Designing a minibinder against a Ramlibacter L,D-transpeptidase

This site on an L,D-transpeptidase from Ramlibacter mixes aromatic and aliphatic side chains on its strands with charged and polar groups on the neighbouring loops and helical turns. A binder has to cover the greasy surface while finding partners for any polar groups it takes away from water.

Target sequence: MADWAAHAGDNAGLPFAVIDKVDGRIFMYDAQGRLQAAAPALTGAAAGDQSVPGIGERQIAAIRPEERTTPAGRFQVRMGFTPKGEDIVWVDYDNAVALHRVVTHVPQERRLQRLASKVPQDRRITYGCINVPADFYDNVVKPAFAGGGVVYILPEQRQPQELFGPGAGALAGR

Starting 69-residue minibinder: QVSLDDFPGIPKRFRPYLRFFIRRAEQREGGLSVDELFELFLDALYDNMAFFTEEDLRLFEEVFERLKQ

The predicted pose of the binder on its target:
């Protein structure tokens, strides 16, 4: 995946992330496709590679469990913010999919414990957003994406080469 | 009176929150200033994980500035 992106110029000379929903991980690469860092990541609770049409226009309480997918695809990042003034990375703004520091305002979800789990299924909890450890966000993601970036979310219901083309599957973080 | 029709760039997901606080501001309920209502609007967004862009924030601020007039 990473060598393909950099060699083909698909990342447009920008740093990029690869999200592996199966293993619940994020991999950060420089513009040349060199791995810089990796961390556990929380993703959508539901298996699936597409956002339900109109999902970005719904309030969070109206998102059904089967609709809580993190979409697969190639996304150009866009800066965003929480209402408390914390920066976040928009992955798919129209479908309300962001990459951000792990949120803990619902303690019953135990998101910090889920990030520390060695069981990838424990990291399937969000409504679609990608949560990463706060130190990983601050020290790796934020500096890497300061001038822009790309996020590749790997499919989980099909092979990466079906979505991104030949060669992508060899580098899916496996 | 402030109409959200004048702000077509504001995503639909934010509009119920804005309408609620616009109505409270126009009715002058509870003696809250427009600035206090803006902070409550942001709290409501935060409680619902309704994040935004810098452009969204600029538009929200413009709405609330018109309420001061």
């Amino acid at each position: 995946m990473a060598d393909w992106a950099a060699h083909a110029g698909d990342n447009a000379g920008l740093p990029f992330a690869v999200i592996d929903k199966v293993d619940g991980r994020i991999f950060m690469y420089d513009a040349q496709g060199r791995l810089q860092a990796a961390a556990p990541a929380l993703t959508g609770a539901a298996a699936g590679d597409q956002s339900v049409p109109g999902i970005g226009e719904r309030q969070i309480a109206a998102i059904r469990p089967e609709e809580r997918t993190t979409p697969a695809g190639r996304f150009q990042v866009r800066m965003g913010f929480t209402p408390k003034g914390e920066d976040i990375v928009w992955v798919d703004y129209d479908n309300a999919v962001a990459l951000h520091r792990v949120v803990t305002h619902v303690p019953q979800e135990r998101r910090l414990q889920r990030l520390a789990s060695k069981v990838p299924q424990d990291r399937r909890i969000t409504y679609g957003c990608i949560n990463v450890p706060a130190d990983f966000y601050d020290n790796v993601v934020k500096p890497a994406f300061a001038g822009g970036g790309v996020v590749y979310i790997l499919p989980e219901q099909r092979q990466p080469q079906e979505l991104f083309g030949p060669g992508a599957g060899a580098l899916a973080g496996r | 009176q402030v109409s959200l029709d004048d702000f077509p760039g504001i995503p639909k997901r934010f509009r119920p929150y804005l309408r609620f606080f616009i109505r409270r501001a126009e009715q002058r309920e509870g003696g809250l200033s427009v600035d206090e209502l803006f902070e409550l609007f942001l709290d409501a967004l935060y409680d619902n994980m309704a994040f935004f862009t810098e452009e969204d924030l600029r538009l929200f601020e413009e709405v609330f500035e018109r309420l001061k007039q």

All structures and outcomes here are computed predictions, and none is an experimental measurement.

At the start, the loop between the binder's second and third helices lies against the target's strands. Binder helix 2 covers target Pro83, and helix 1 reaches target Gly56 and Glu57. Each step mutates the template, meaning the best design so far, and is compared with it. Mutated residues always belong to the binder.

1. With leucine in place of Phe51, predicted binding is weaker. In the template, this loop phenylalanine nestles among target Thr82, Pro83, Ile88, Trp90 and His100. The variant cannot be placed reliably, so its contacts are unknown. The smaller side chain may fill too little of the pocket with the surrounding loop as it stands. Phe51 stays.

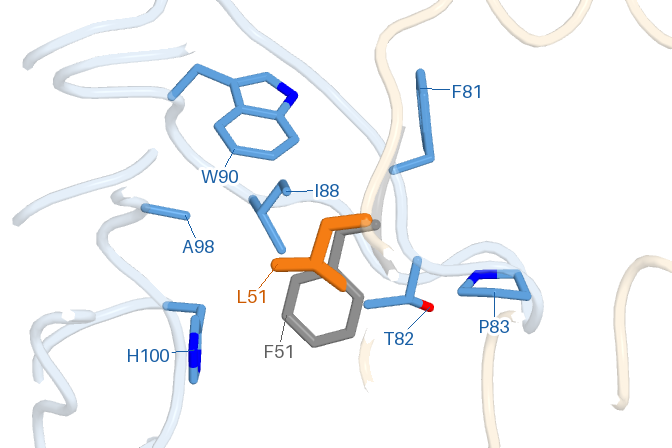
Leucine (new, orange) in place of Phe51 (old, gray), with target residues in blue, including Ile88, Trp90 and His100. The close-ups each come from a single predicted structure, whose polar contacts are dashed; the text follows the consensus of the predictions, so the two can differ.

2. Lysine in place of Phe51 ranks lower than the template. No dependable binding geometry emerges. A likely reason is that lysine's charged tip must shed water to enter a largely nonpolar pocket, which offers little in return. The mutation is dropped.

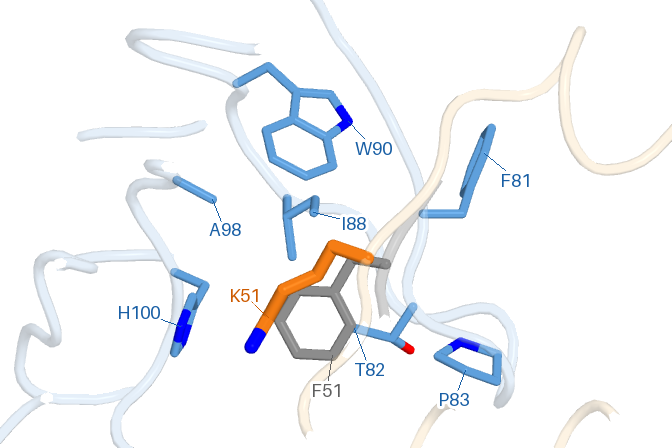
Lysine in place of Phe51, beside target Thr82, Ile88, Trp90 and His100.

3. Lysine in place of Leu45 is predicted to weaken binding. Leu45, on helix 2, rests against the nonpolar ring of target Pro83. The variant's position is uncertain, but a flexible, charged side chain is plausibly a poorer cover for that ring. The template keeps its leucine.

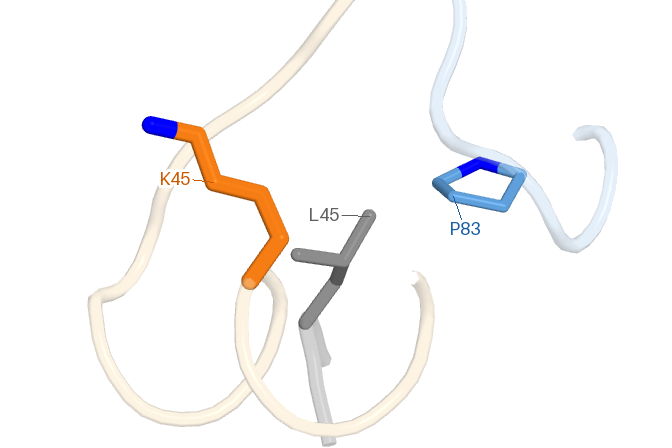
Lysine in place of Leu45, next to target Pro83.

4. With isoleucine in place of Phe52, predicted affinity rises. This loop residue keeps its backbone-to-backbone hydrogen bond with target Phe81 and still touches Phe81 and Thr82, but leaves Pro83. Nearby, binder Tyr46 gains a hydrogen bond to target Glu86, binder Phe51 trades target Pro83 for Ala98, and binder Asp43 loses its salt bridge to target Lys84. A smaller side chain may let the loop settle more comfortably. Ile52 enters the template.

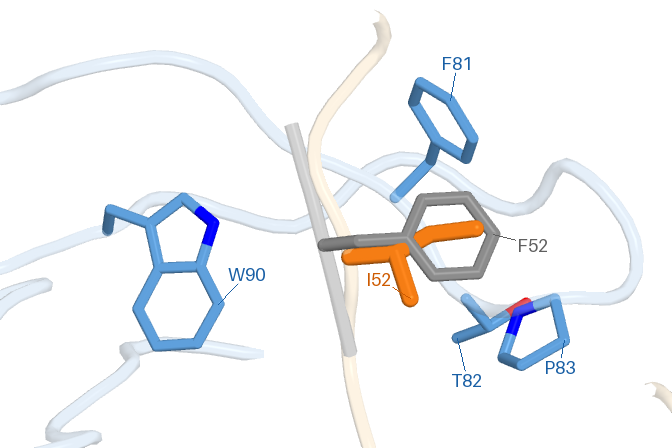
Isoleucine in place of Phe52, with target Phe81, Thr82, Pro83 and Trp90.

5. Leucine in place of Tyr17, together with aspartate in place of Glu54, makes a far poorer predicted binder. In the template, Tyr17 on helix 1 meets target Gln59, and Glu54 on helix 3 lies against target Phe81. Both replacements are shorter and might fall short of these partners, but with two mutations and no trustworthy structure, the cause stays open. Neither is kept.

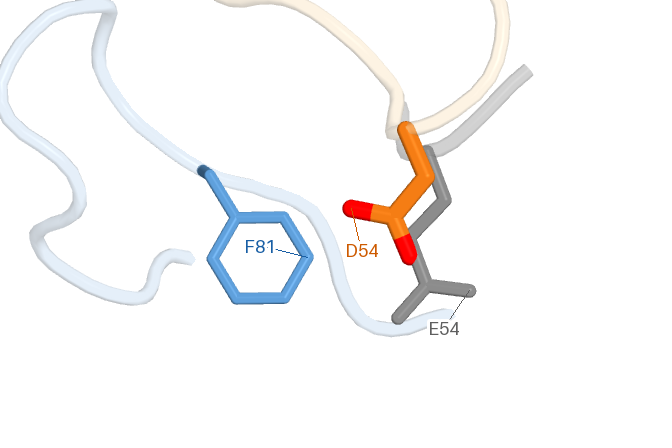
Aspartate in place of Glu54, near target Phe81.

6. With serine in place of Asp56, predicted affinity falls sharply. Asp56, on helix 3, hydrogen-bonds to target Tyr93. The variant has no well-defined placement, but serine, being shorter and uncharged, probably cannot match a carboxylate as a partner for the tyrosine hydroxyl. Asp56 remains.

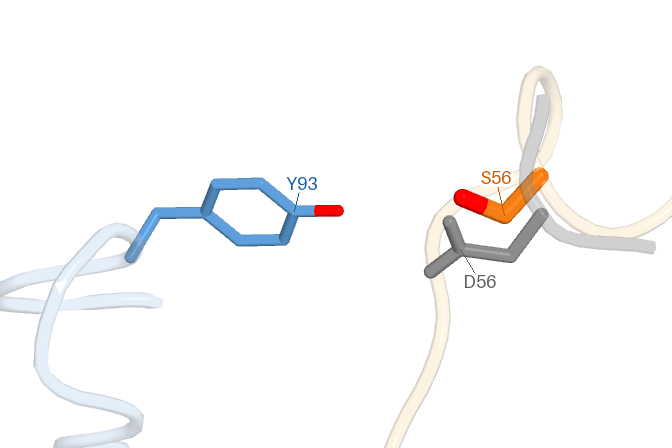
Serine in place of Asp56, beside target Tyr93.

7. Leucine in place of Ile52 and proline in place of Glu54 are together predicted to strengthen binding. Leu52 preserves the backbone pairing with target Phe81, shifts its packing to target Pro83, and adds a hydrogen bond from its backbone to target Trp90. Pro54 touches Phe81 as the glutamate did. Proline often suits the start of a helix and may steady helix 3, though the two contributions cannot be separated. Both join the template.

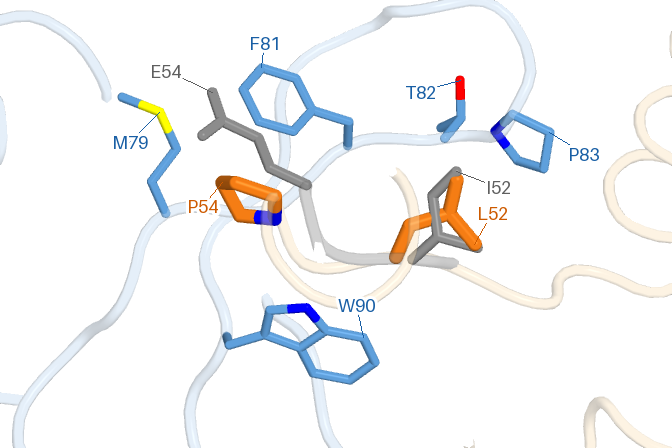
Leucine in place of Ile52 and proline in place of Glu54, with target Phe81, Pro83 and Trp90.

8. The design with glutamate in place of Lys12 and aspartate in place of Tyr46 ranks lower. On helix 1, Glu12 retains the contacts with target Glu57, but now brings like charges together. On helix 2, Asp46 still reaches target Pro83 and Lys84, yet loses Thr82 and the hydrogen bond to Glu86. Repulsion, lost coverage or both could outweigh the contact gained between binder Pro11 and target Tyr93. The template is unchanged.

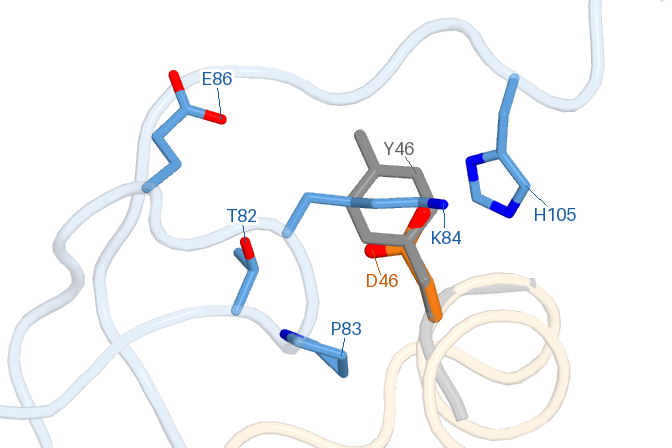
Aspartate in place of Tyr46, with target Thr82, Pro83, Lys84 and Glu86.

9. With tryptophan in place of Tyr17 and arginine in place of Leu42, predicted binding is much weaker. Trp17 only grazes target Gln59, while Arg42 on helix 2 exchanges packing against target Pro83 for a hydrogen bond to its backbone. The binder shifts, and its Arg13 and Tyr46 lose hydrogen bonds to target Glu57 and Glu86, respectively. One new bond apparently cannot repay a disturbed fit, and both mutations are discarded.

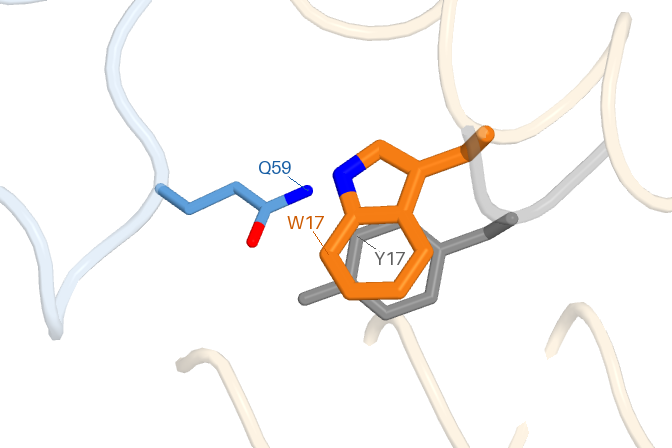
Tryptophan in place of Tyr17, near target Gln59.

10. Valine in place of Phe51 ranks far lower. It still touches target Ile88, Trp90 and Ala98, but no longer Thr82 or His100. Hydrogen bonds to target Glu57 and Glu86 also disappear, although a few contacts form, including binder Asp43's salt bridge to target Lys84. Valine seems too short to span the pocket, with effects that spread across the interface. It is not retained.

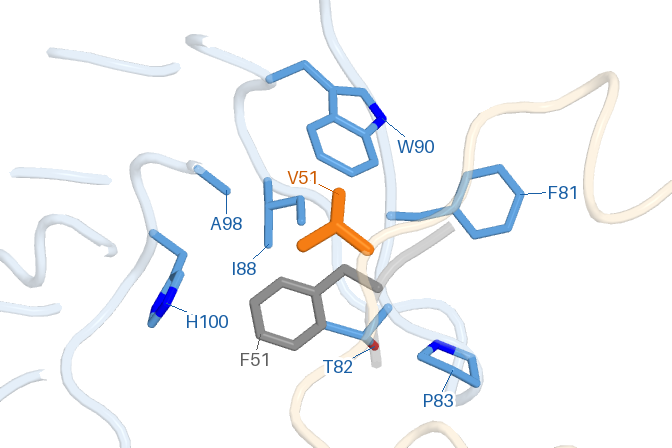
Valine in place of Phe51, with target Thr82, Ile88, Trp90, Ala98 and His100.

11. Glutamate in place of Ala50, with leucine in place of Phe51, gives a better predicted binder. Ala50 hardly reached target Pro83, whereas Glu50 lies against target Ile60 and hydrogen-bonds to its backbone. Leu51 holds target Thr82, Ile88 and Trp90 but gives up Ala98 and His100. Binder Met49 and Arg13 gain contacts with target Ala61 and Arg58, respectively, while binder Tyr46 loses its bond to Glu86. Leucine alone ranked lower in step 1, so its value seems to depend on its neighbours: Glu50 may compensate, or the mutations at 52 and 54 may have reseated the loop. Glu50 and Leu51 are carried forward.

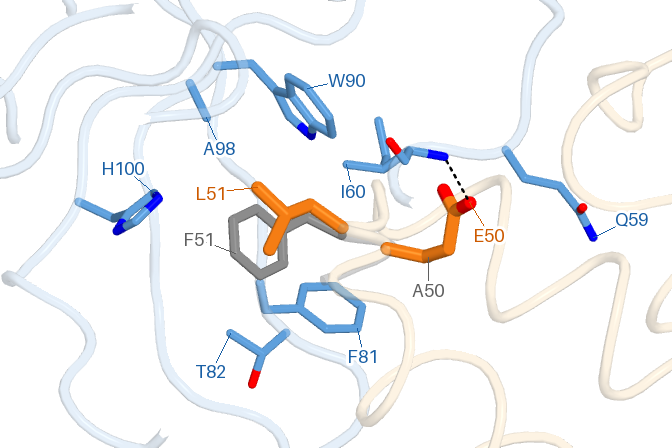
Glutamate in place of Ala50 and leucine in place of Phe51, with target Ile60, Thr82 and Trp90.

12. With phenylalanine in place of Pro16 and arginine in place of Thr53, predicted binding is stronger. Phe16 touches target Gln59 as proline did, and removing a proline may also regularize helix 1. In the loop, Arg53 keeps the contact with target Tyr93 and adds a hydrogen bond to it, while binder Asp56 now packs against that tyrosine too. Either mutation could account for the gain, and the template takes both.

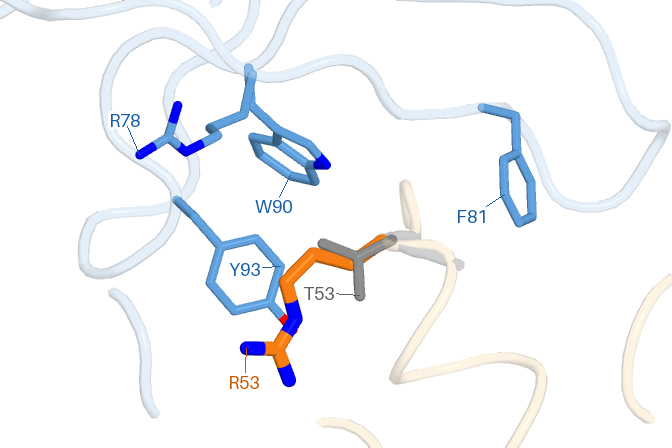
Arginine in place of Thr53, with target Arg78, Phe81, Trp90 and Tyr93.

13. Leucine in place of Tyr17 and isoleucine in place of Leu52 are predicted to weaken binding greatly. Leu17 makes no lasting contact, and target Gln59 loses binder Phe16 as well. Ile52 keeps both backbone hydrogen bonds but leaves target Pro83, and contacts with target Arg58 and Ala61 also lapse. Because isoleucine was acceptable in step 4, suspicion leans toward the loss of Tyr17, though no variant isolates it. Neither mutation survives.

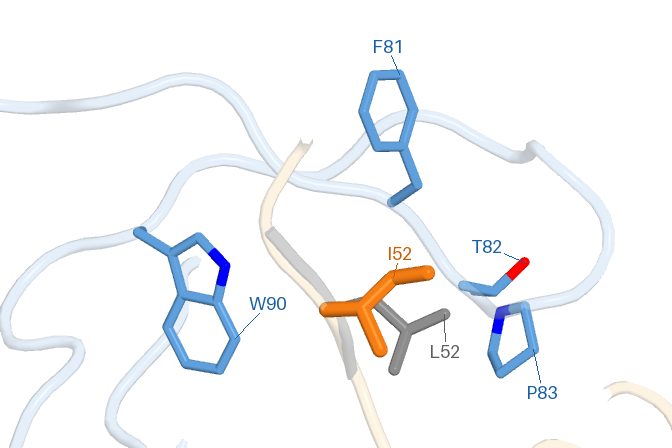
Isoleucine in place of Leu52, with target Phe81, Pro83 and Trp90.

14. Glutamate in place of Ala44 leaves predicted affinity about the same. Neither side chain at this helix 2 position makes sustained contact with the target, so the added charge presumably stays in water. The template retains alanine.

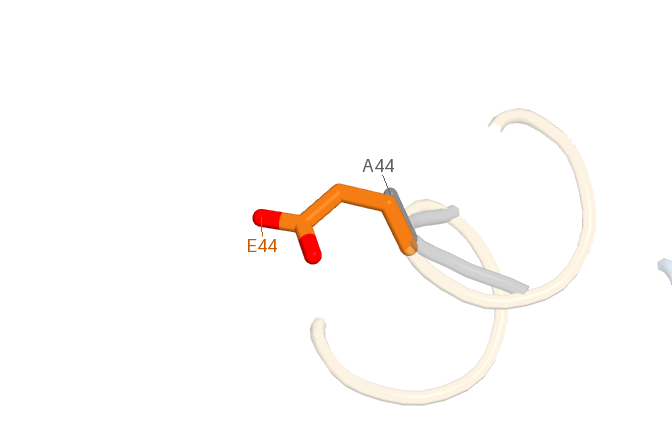
Glutamate in place of Ala44, with no target residue near enough to be drawn.

15. With arginine in place of Tyr46 and histidine in place of Arg53, predicted affinity falls steeply. Tyr46 covers target Thr82, Pro83, Lys84 and His105, and Arg53 bonds to target Tyr93. Arginine might be repelled by Lys84, and histidine might not reach Tyr93, but the modelled complex is too uncertain to check either idea. Both are set aside.

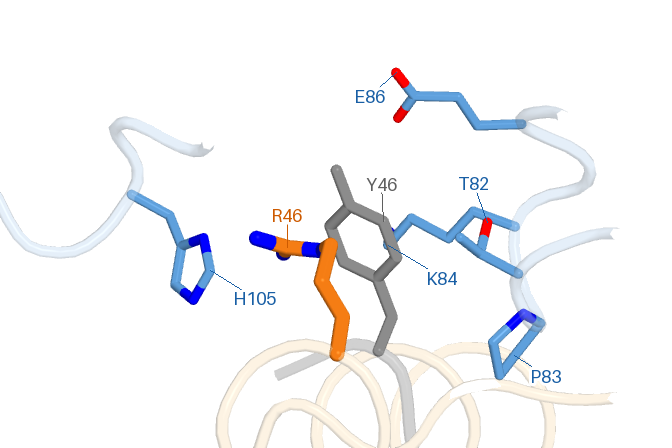
Arginine in place of Tyr46, with target Pro83, Lys84, Glu86 and His105.

16. Glutamate in place of Arg13, with tyrosine in place of Phe16, ranks far lower. Arg13, on helix 1, hydrogen-bonds to the backbone of target Gly56 and Glu57, while Phe16 rests on target Gln59. The variant finds no reliable placement. Reversing a charge beside Glu57 looks more disruptive than adding a hydroxyl to a ring, but the two are not tested apart. The template stands.

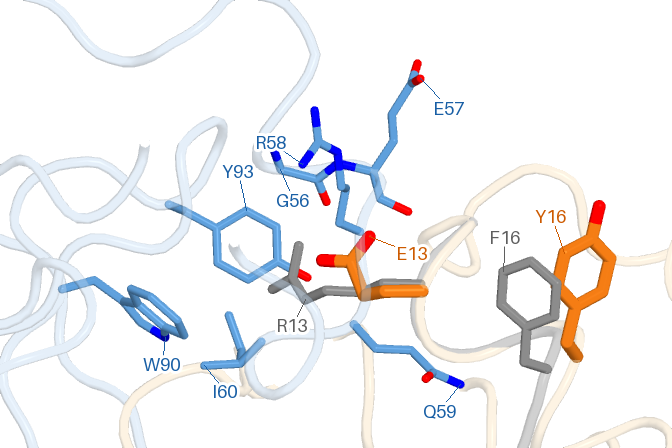
Glutamate in place of Arg13 and tyrosine in place of Phe16, laid onto the template's pose beside target Gly56, Glu57, Arg58 and Gln59.

The best design is the one made in step 12: QVSLDDFPGIPKRFRFYLRFFIRRAEQREGGLSVDELFELFLDALYDNMELLRPEDLRLFEEVFERLKQ

It ranks far higher than the start, and its interface is predicted with confidence. Its new residues are Phe16, Glu50, Leu51, Leu52, Arg53 and Pro54.

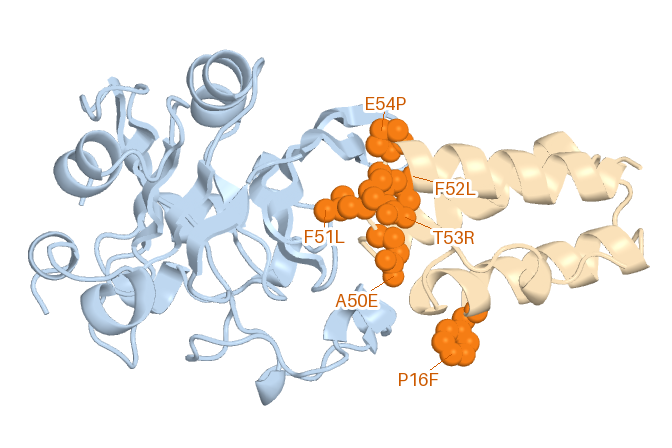
The final complex, with the target pale blue, the binder pale orange and side chains that differ from the start as orange spheres.

The predictions favor an interface centred on the binder's loop and the start of helix 3. Position 51 needs a hydrophobic side chain long enough to span target Thr82, Ile88 and Trp90: phenylalanine, or leucine in the final loop, where Glu50 bonds to the backbone of target Ile60. Position 52 suits an aliphatic residue whose backbone pairs with target Phe81, accompanied by Pro54. Target Tyr93 is best served by hydrogen-bonding partners, with direct support for Asp56 and support from paired mutations for Arg53.

On the flanks, the predictions favor covering target Pro83 with binder Leu42, Leu45 and Tyr46, and meeting target Gly56 to Gln59 with binder Arg13, Phe16 and Tyr17, though only Leu45 among these is tested alone. They argue against lysine at 45 or 51, valine at 51 and serine at 56, and more tentatively against replacing Tyr17, putting a charge at 46, or placing acids beside target Glu57.